# Minibinder variants against a glutamine amidotransferase domain

The target was the glutamine amidotransferase type-2 domain of glutamine--fructose-6-phosphate aminotransferase [isomerizing] from Lactiplantibacillus plantarum.

Target sequence: CGIVGVTGKDSAVSILLNGLEKLEYRGYDSAGIYVNDQDGHDYLVKEKGRIDDLRKEVGEAVHGSTGIGHTRWATHGEPSVANAHPQVSADGRFYLVHNGVIENFEDLKQTYLSDVTFKSQTDTEVIVQLVDRFVTKEGLSTLAAFRKTLGLLGHSSYGFLLMDKEDPDTLYVAKNKSPLLIGVGEGFNVVCSDSLAMLDQTKDFLELHDGEIVVVKPD

Starting minibinder: GRRIRIEIIGIERLSKRLRRRYVRVTSLDDGIEVYLQVVGKAVFIPPNTEPLDPIIVEAVKRLSQ

Predicted complex (target, then binder):
């Protein structure tokens, strides 16, 4: 699986798609991006197959300066758009991409989310819905909700990239045992699971330590 | 938001153009301290405490502007 992200650059869509394409060699069965244009418009596009299939579906209409993207590894089952990342909270506010395995996601569903109808079979949808639940039911800020959610994951491995539609230029980044890097540009920043995805954008990369959260804005 | 003081307590050169700033955030209401790292507009939050969220949220807001 591969993660890409960008904030602060008008070519975000091409950066995300090109970055995902550079990770295509790992073999995958679906991909998706979420992009926000900072002007009241956002776009979630997910597709089965190769990145070229995603490009065709994205077309020329999708635009913006901040976004996230993901490729899923090929599995034994049939490819599914519903299980592709990004995953979205039920109210459409939060968007999440994830590499790793959340071992206790079924317990979290039962404890906090028994009233939620899930659209996918992913652990990722559980996590994005937890963040939403803590914001909407407990009044927490997005950062506080994200921190609380991560505290519930035990020894799970993860690499997360989260966006909040109400704070659309911000990337919330977290990792434990799954690689993530922040690439620092001039007036923009990128995030990737492998620097290969973003070497044409910058050569300055910052590693996260396990358990850290990084709040990344343009500039 | 919360009343806090932000102090740069150290600087590490990462490259010719990038520096990591080590930042101490002090709550003016109770004197509690939180330590963050900043590179440009990226704010790194260490993996240890949830109880300090209001202080951290305010600090991140100021440091990422």
């Amino acid at each position: 699986c591969g993660i890409v992200g960008v904030t602060g650059k008008d070519s975000a869509v091409s950066i995300l798609l090109n970055g995902l394409e550079k990770l295509e060699y790992r073999g995958y069965d679906s991909a998706g991006i979420y992009v926000n244009d900072q002007d009241g418009h956002d776009y979630l596009v997910k597709e089965k197959g190769r990145i070229d299939d995603l490009r065709k579906e994205v077309g020329e209409a999708v635009h913006g300066s901040t976004g996230i993207g993901h490729t899923r590894w090929a599995t034994h089952g049939e490819p599914s758009v519903a299980n592709a990342h990004p995953q979205v909270s039920a109210d459409g506010r939060f968007y999440l991409v994830h590499n790793g395995v959340i071992e206790n996601f079924e317990d979290l569903k039962q404890t906090y989310l028994s009233d939620v109808t899930f659209k996918s079979q992913t652990d990722t949808e559980v996590i994005v819905q937890l963040v939403d639940r803590f914001v909407t039911k407990e009044g927490l800020s997005t950062l506080a909700a994200f921190r609380k959610t991560l505290g519930l994951l035990g020894h799970s491995s993860y690499g997360f990239l989260l966006m909040d539609k109400e704070d659309p230029d911000t990337l919330y980044v977290a990792k434990n045992k799954s690689p993530l890097l922040i690439g620092v540009g001039e007036g923009f920043n990128v995030v990737c699971s492998d620097s290969l995805a973003m070497l044409d954008q910058t050569k300055d990369f910052l590693e996260l330590h396990d358990g850290e959260i990084v709040v990344v804005k343009p500039d | 938001g919360r009343r806090i003081r932000i102090e740069i307590i150290g600087i590490e050169r990462l490259s010719k153009r990038l520096r990591r700033r080590y930042v101490r955030v002090t709550s003016l209401d109770d004197g509690i301290e939180v330590y963050l790292q900043v590179v440009g507009k990226a704010v790194f939050i260490p993996p240890n405490t949830e109880p300090l969220d209001p202080i951290i949220v305010e600090a991140v807001k100021r440091l990422s502007q």

All structures and binding outcomes here were predicted by computation, and none was measured.

## Round 1: L18N/K41W

The starting design served as the parent. Its loop residue Leu18 rested against target Val184 and Asp204, and its Lys41 formed a salt bridge with target Asp219. With L18N/K41W, computed binding went down.

Asn18 hydrogen-bonded to target Asp204, while Trp41 lay along target Lys217, Pro218 and Asp219. Binder Arg17 left target Val184 and Asp204 for Glu186. The lost leucine packing and rearranged charge pairs may have outweighed the new contacts, and neither swap was kept.

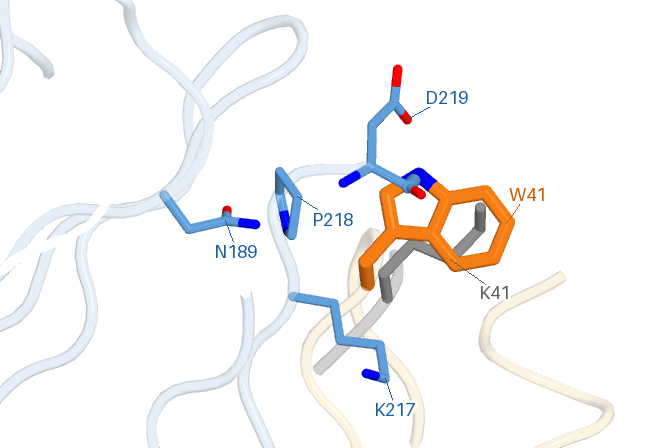
K41W, with the old side chain gray, the new one orange, and target Asn189, Lys217, Pro218 and Asp219 blue. Only one of the repeated predictions is pictured each time, with dashes for its possible hydrogen bonds; the discussion ignores those that don't recur across predictions.

## Round 2: F44Y/I45V

Both swaps fell in the binder's fourth strand. Phe44 touched target Ile182, Leu206 and Val214, while Ile45 touched target Leu143 and Ile213 and shared a backbone hydrogen bond with the latter. The pair brought a large predicted loss.

The variant could not be placed reliably on the target. Adding a hydroxyl among nonpolar residues and shortening the neighbouring side chain could each have harmed the fit.

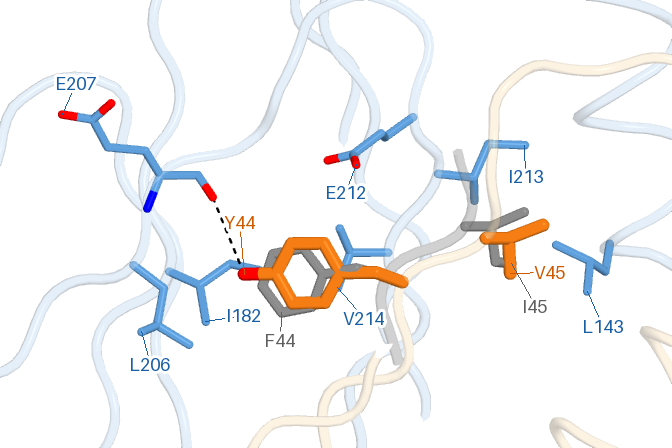
F44Y/I45V among target residues including Leu143, Ile182, Leu206, Ile213 and Val214.

## Round 3: D53M

Asp53, in the binder's helix, touched target Ala144 and formed a salt bridge with target Arg147. Replacing it with methionine was predicted to be severely damaging.

No dependable bound arrangement emerged. Methionine has no charge to offer arginine, so the result suggested that this salt bridge helped to position the helix.

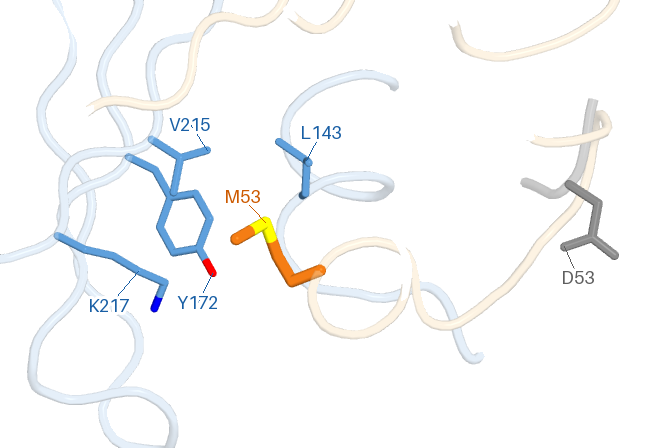
D53M, with the old binder laid onto the new pose, near target Leu143, Tyr172, Val215 and Lys217.

## Round 4: S15D/I45L

Binder Ser15, in a loop, only grazed target Asp204, whereas Ile45 sat against target Leu143 and Ile213. With aspartate and leucine in their places, the modelled interaction got much weaker.

The binder's position was too uncertain to read contacts from. Repulsion between Asp15 and target Asp204 was one possible cause, and the altered branching at binder position 45 was another.

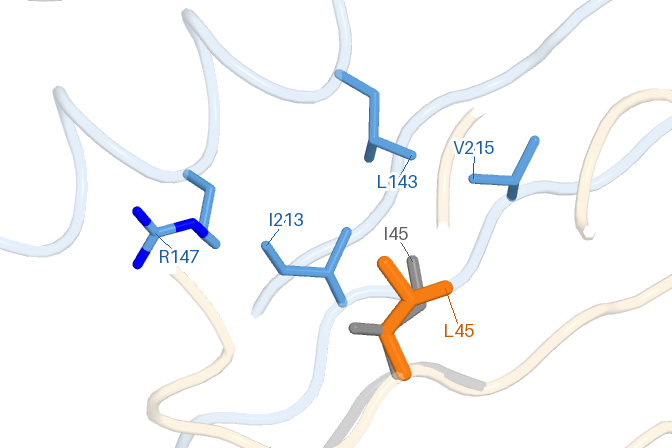
I45L beside target Leu143, Arg147, Ile213 and Val215.

## Round 5: P47S

Pro47, in the loop after the binder's fourth strand, lay against target Gly211. Serine was predicted to be tolerated, with essentially no change, and the parent was retained.

Ser47 still touched target Gly211, suggesting that this contact did not require the proline ring. Elsewhere, binder Lys41 traded its salt bridge with target Asp219 for a backbone hydrogen bond with Lys217 and packing against Lys217 and Pro218.

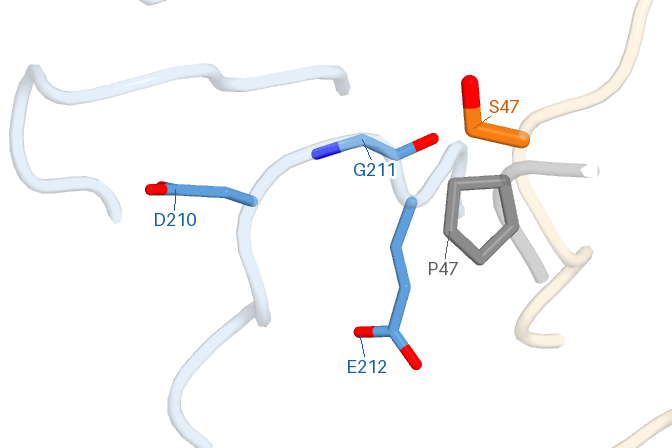
P47S beside target Asp210, Gly211 and Glu212.

## Round 6: I56Y/V57M

In the binder's helix, Ile56 brushed target Leu143 and Arg147, and Val57 leaned on target Ser141 and Leu143. Enlarging both side chains was predicted to impair binding.

Tyr56 found no lasting partner. Met57 reached target Leu143 and Ala144, while binder Asp53 lost its own contact with Ala144. The extra bulk may have disturbed how the helix sat.

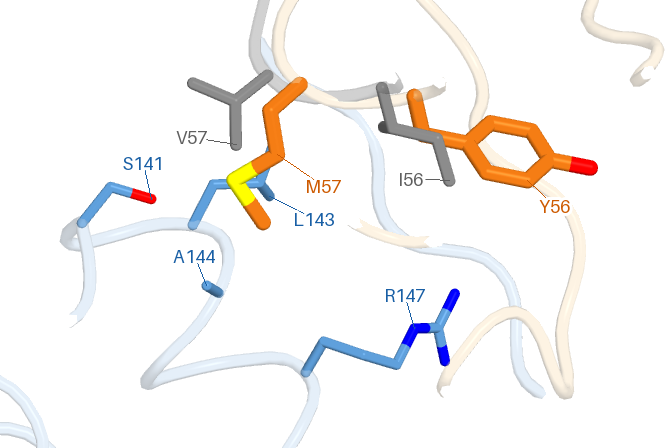
I56Y/V57M with target Ser141, Leu143, Ala144 and Arg147.

## Round 7: V43I/V57E

Binder Val43 paired its backbone with target Val215, and Val57 met target Ser141 and Leu143. Computed binding fell sharply with V43I/V57E.

The model settled on no trustworthy pose. Isoleucine could in principle preserve the backbone bond, so a charge beside target Leu143 seemed the likelier problem, although the swaps were not separated.

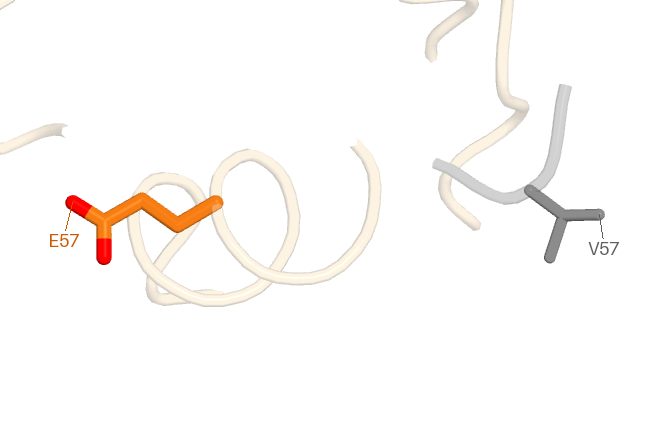
V57E, with the old binder laid onto the new pose and no target residue near enough to draw.

## Round 8: V57D

This round changed only binder Val57, the neighbour of target Ser141 and Leu143. Aspartate produced a large predicted loss.

Again the binding mode was unresolved. A carboxylate is costly to remove from water, and a leucine offers it no compensation, which probably explained this result and fitted the preceding one.

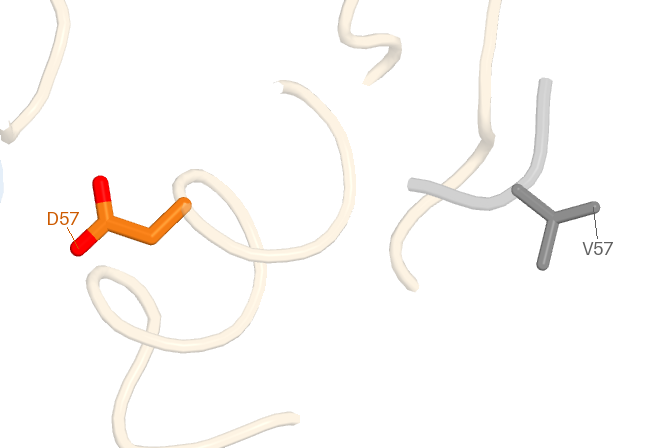
V57D, with the old binder overlaid on the new pose and no target residue within drawing range.

## Round 9: S64T

Ser64, near the end of the binder's helix, touched target Lys217. Threonine, which keeps the hydroxyl and adds a methyl group, made the modelled interaction much stronger. The S64T variant became the parent.

Thr64 still touched target Lys217. Binder Lys41 gained a backbone hydrogen bond with that residue and packed against it and target Pro218, giving up the Asp219 salt bridge. Binder Val60 lost contact with target Leu143. The methyl may have improved the local fit, but the contacts did not explain so large an effect, since Lys41 had shifted in the same way in round 5 without benefit.

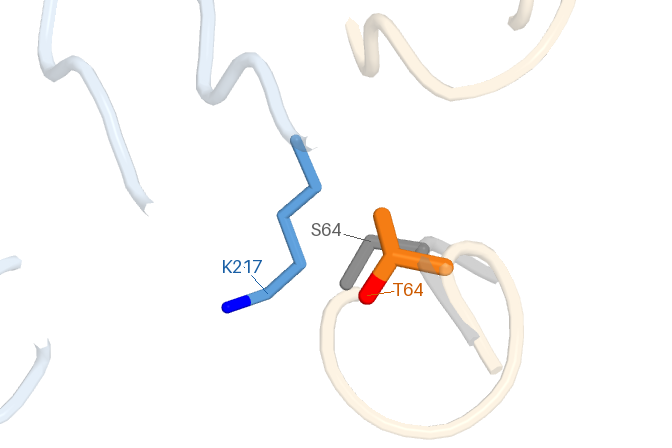
S64T beside target Lys217.

## Round 10: A42I/D53M

Ala42, in the parent's fourth strand, made only glancing contact with target Val214, Val215 and Val216. Binder Asp53 touched target Ala144 and paired with Arg147. Swapping both was predicted to impair binding severely.

No reliable complex was obtained. D53M had behaved similarly alone, so the missing salt bridge was a plausible cause, and little could be concluded about Ile42.

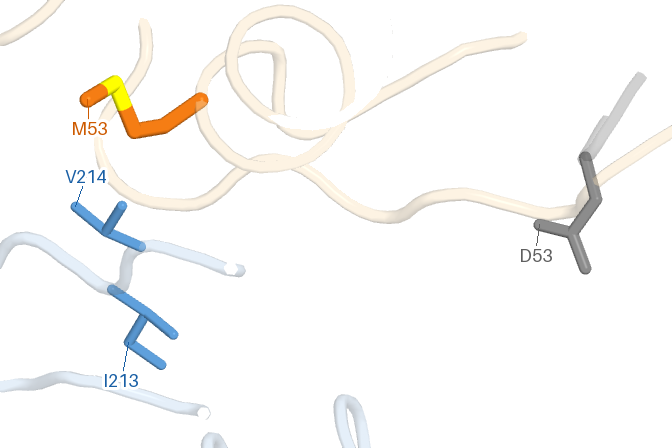
D53M, with the old binder laid onto the new pose, near target Ile213 and Val214.

## Round 11: V43M/I45F

Binder Val43 and Ile45 made backbone hydrogen bonds with target Val215 and Ile213, respectively, and Ile45 also nestled against target Leu143 and Ile213. Computed binding went far down with the larger methionine and phenylalanine.

Both backbone bonds survived, and both new side chains touched target Val215. Phe45 kept its contact with target Leu143 but no longer packed against Ile213. Binder Glu50 lost a backbone hydrogen bond to target Arg147, Pro46 gained one, and Asp53 stopped packing against that arginine. Crowding along the strand may have shifted the adjoining loop and helix.

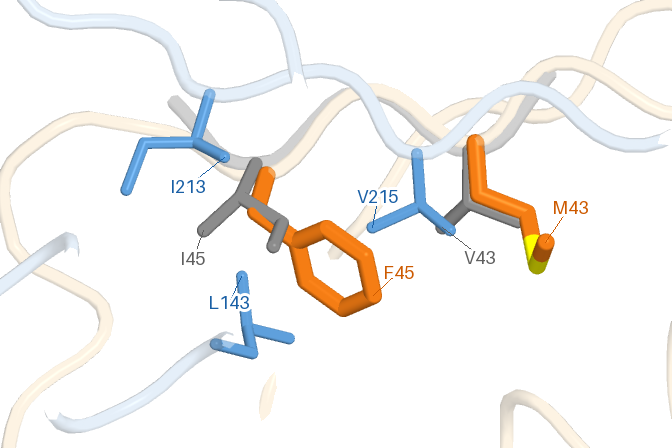
V43M/I45F with target Leu143, Ile213 and Val215.

## Round 12: I45L

Binder Ile45, seated against target Leu143 and Ile213, was this time changed to leucine alone. The result was a predicted loss.

Leu45 kept the same partners and backbone bond, but the contacts around target Arg147 changed as in round 11. Isoleucine branches close to the backbone and suits strands, so shape probably mattered here as well as hydrophobicity.

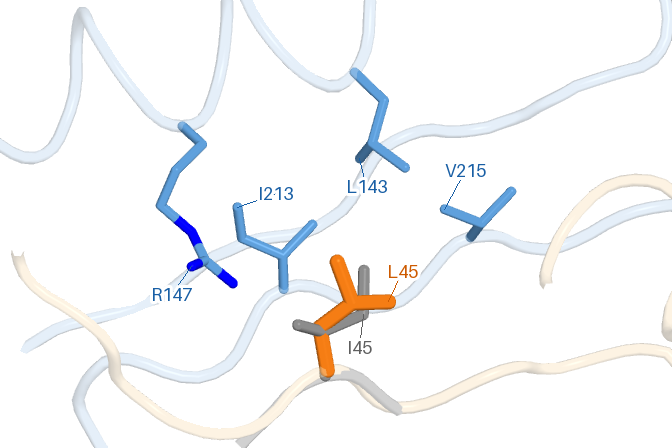
I45L with target Leu143, Arg147, Ile213 and Val215.

## Round 13: V60F/T64D

On the parent's helix, Val60 touched target Val215 and Thr64 touched target Lys217. V60F/T64D was predicted to be highly damaging.

Phe60 reached both Leu143 and Val215 on the target, and Asp64 stayed against Lys217 without forming a salt bridge. The contacts offered no clear explanation, though an oversized ring or the removal of threonine could have contributed.

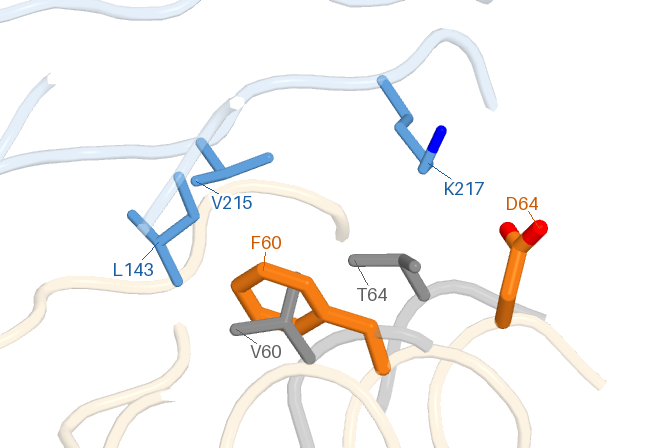
V60F/T64D with target Leu143, Val215 and Lys217.

## Round 14: I8V/A42I

Ile8, in the binder's first strand, had no consistent target contact, and Ala42 only skimmed target Val214, Val215 and Val216. Together the swaps gave a predicted gain, and both joined S64T in the new parent.

Val8 likewise made no steady contact, while Ile42 packed against target Ile182, Asn189 and Val216. Binder Thr49 and the Pro46 backbone now hydrogen-bonded to target Arg147, and binder Glu50 exchanged its bond to that residue for packing. Ile42 plausibly filled space that alanine had left empty, but neither swap was tested alone.

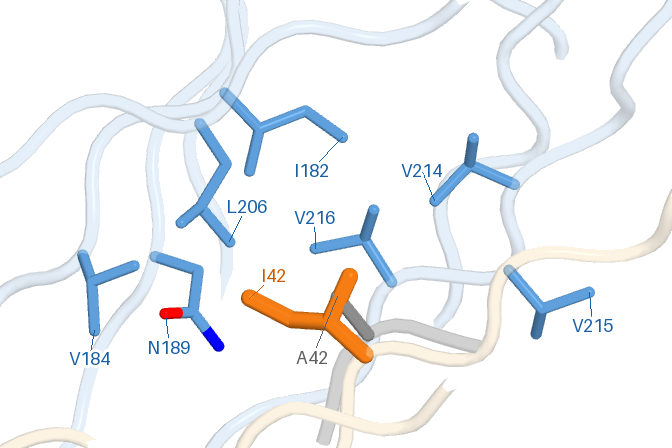
A42I among target residues including Ile182, Val184, Asn189 and Val216.

## Round 15: Y35D/D53M

Tyr35, in the binder's third strand, had no regular partner on the target, while Asp53 still met target Ala144 and Arg147. With both replaced, the modelled interaction got far weaker.

The variant had no well-defined placement, like every other carrying D53M. Losing the salt bridge probably contributed, and aspartate, a poor strand former, may also have destabilized the binder at position 35.

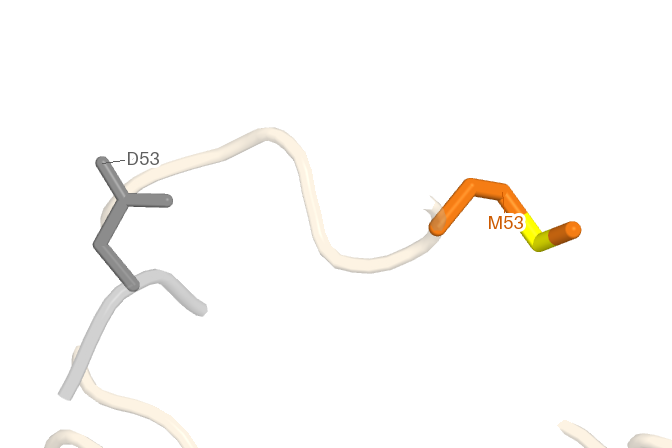
D53M, with the old binder superimposed on the new pose and no target residue close enough to show.

## Round 16: T49Y/T64E

The parent's loop residue Thr49 hydrogen-bonded to target Arg147, and its Thr64 rested against target Lys217. Computed binding dropped steeply with T49Y/T64E, and the parent stood.

New contacts could not be assigned with confidence. Tyrosine may have been too large for the loop, or glutamate a poor substitute for compact threonine. As in round 13, placing an acid near target Lys217 did not ensure a predicted gain.

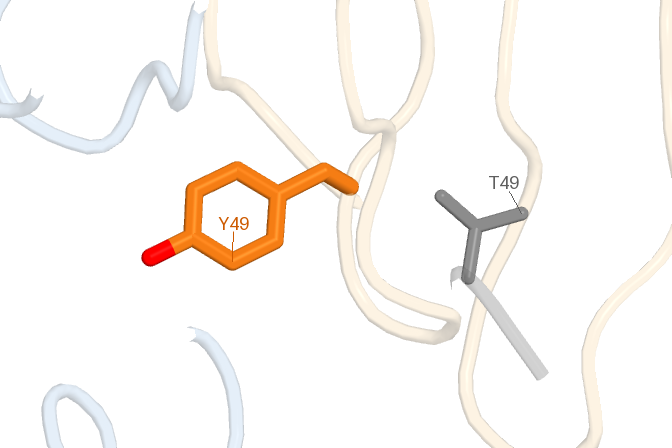
T49Y, with the old binder laid onto the new pose and no target residue near enough to include.

## The final design and what the predictions favored

The best design carried I8V/A42I/S64T and was predicted to bind much more strongly than the start, in a confidently modelled pose.

Final sequence: GRRIRIEVIGIERLSKRLRRRYVRVTSLDDGIEVYLQVVGKIVFIPPNTEPLDPIIVEAVKRLTQ

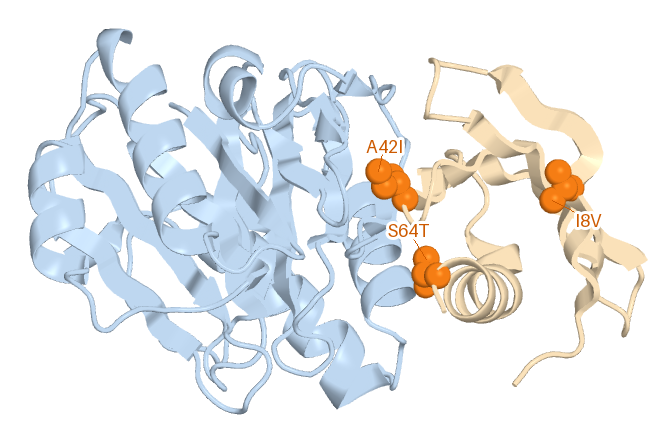
The whole final complex, with the target pale blue, the binder pale orange and side chains that differ from the start as orange spheres.

The predictions favored a binder strand paired through Lys41, Val43 and Ile45 with the backbone of target Lys217, Val215 and Ile213. Its side chains were best kept nonpolar where they met the target's hydrophobic surface: Ile42 against Ile182 and Val216, Phe44 against Ile182, Leu206, Leu208 and Val214, and Ile45 against Leu143 and Ile213. Binder Arg17 and Leu18 supplied a flanking salt bridge and packing at target Asp204 and Val184, while binder position 47 accepted proline or serine.

On the binder's helix, the predictions favored aspartate at 53 to pair with target Arg147, small nonpolar residues at 57 and 60 against target Leu143 and Val215, and threonine at 64 beside target Lys217.

The clearest swaps to avoid were D53M, V57D and, less severely, I45L, each a predicted loss on its own. Larger residues at binder positions 43, 49, 56 and 60, tyrosine at 44 and acids at 64 also looked unfavorable, but that evidence came only from paired swaps.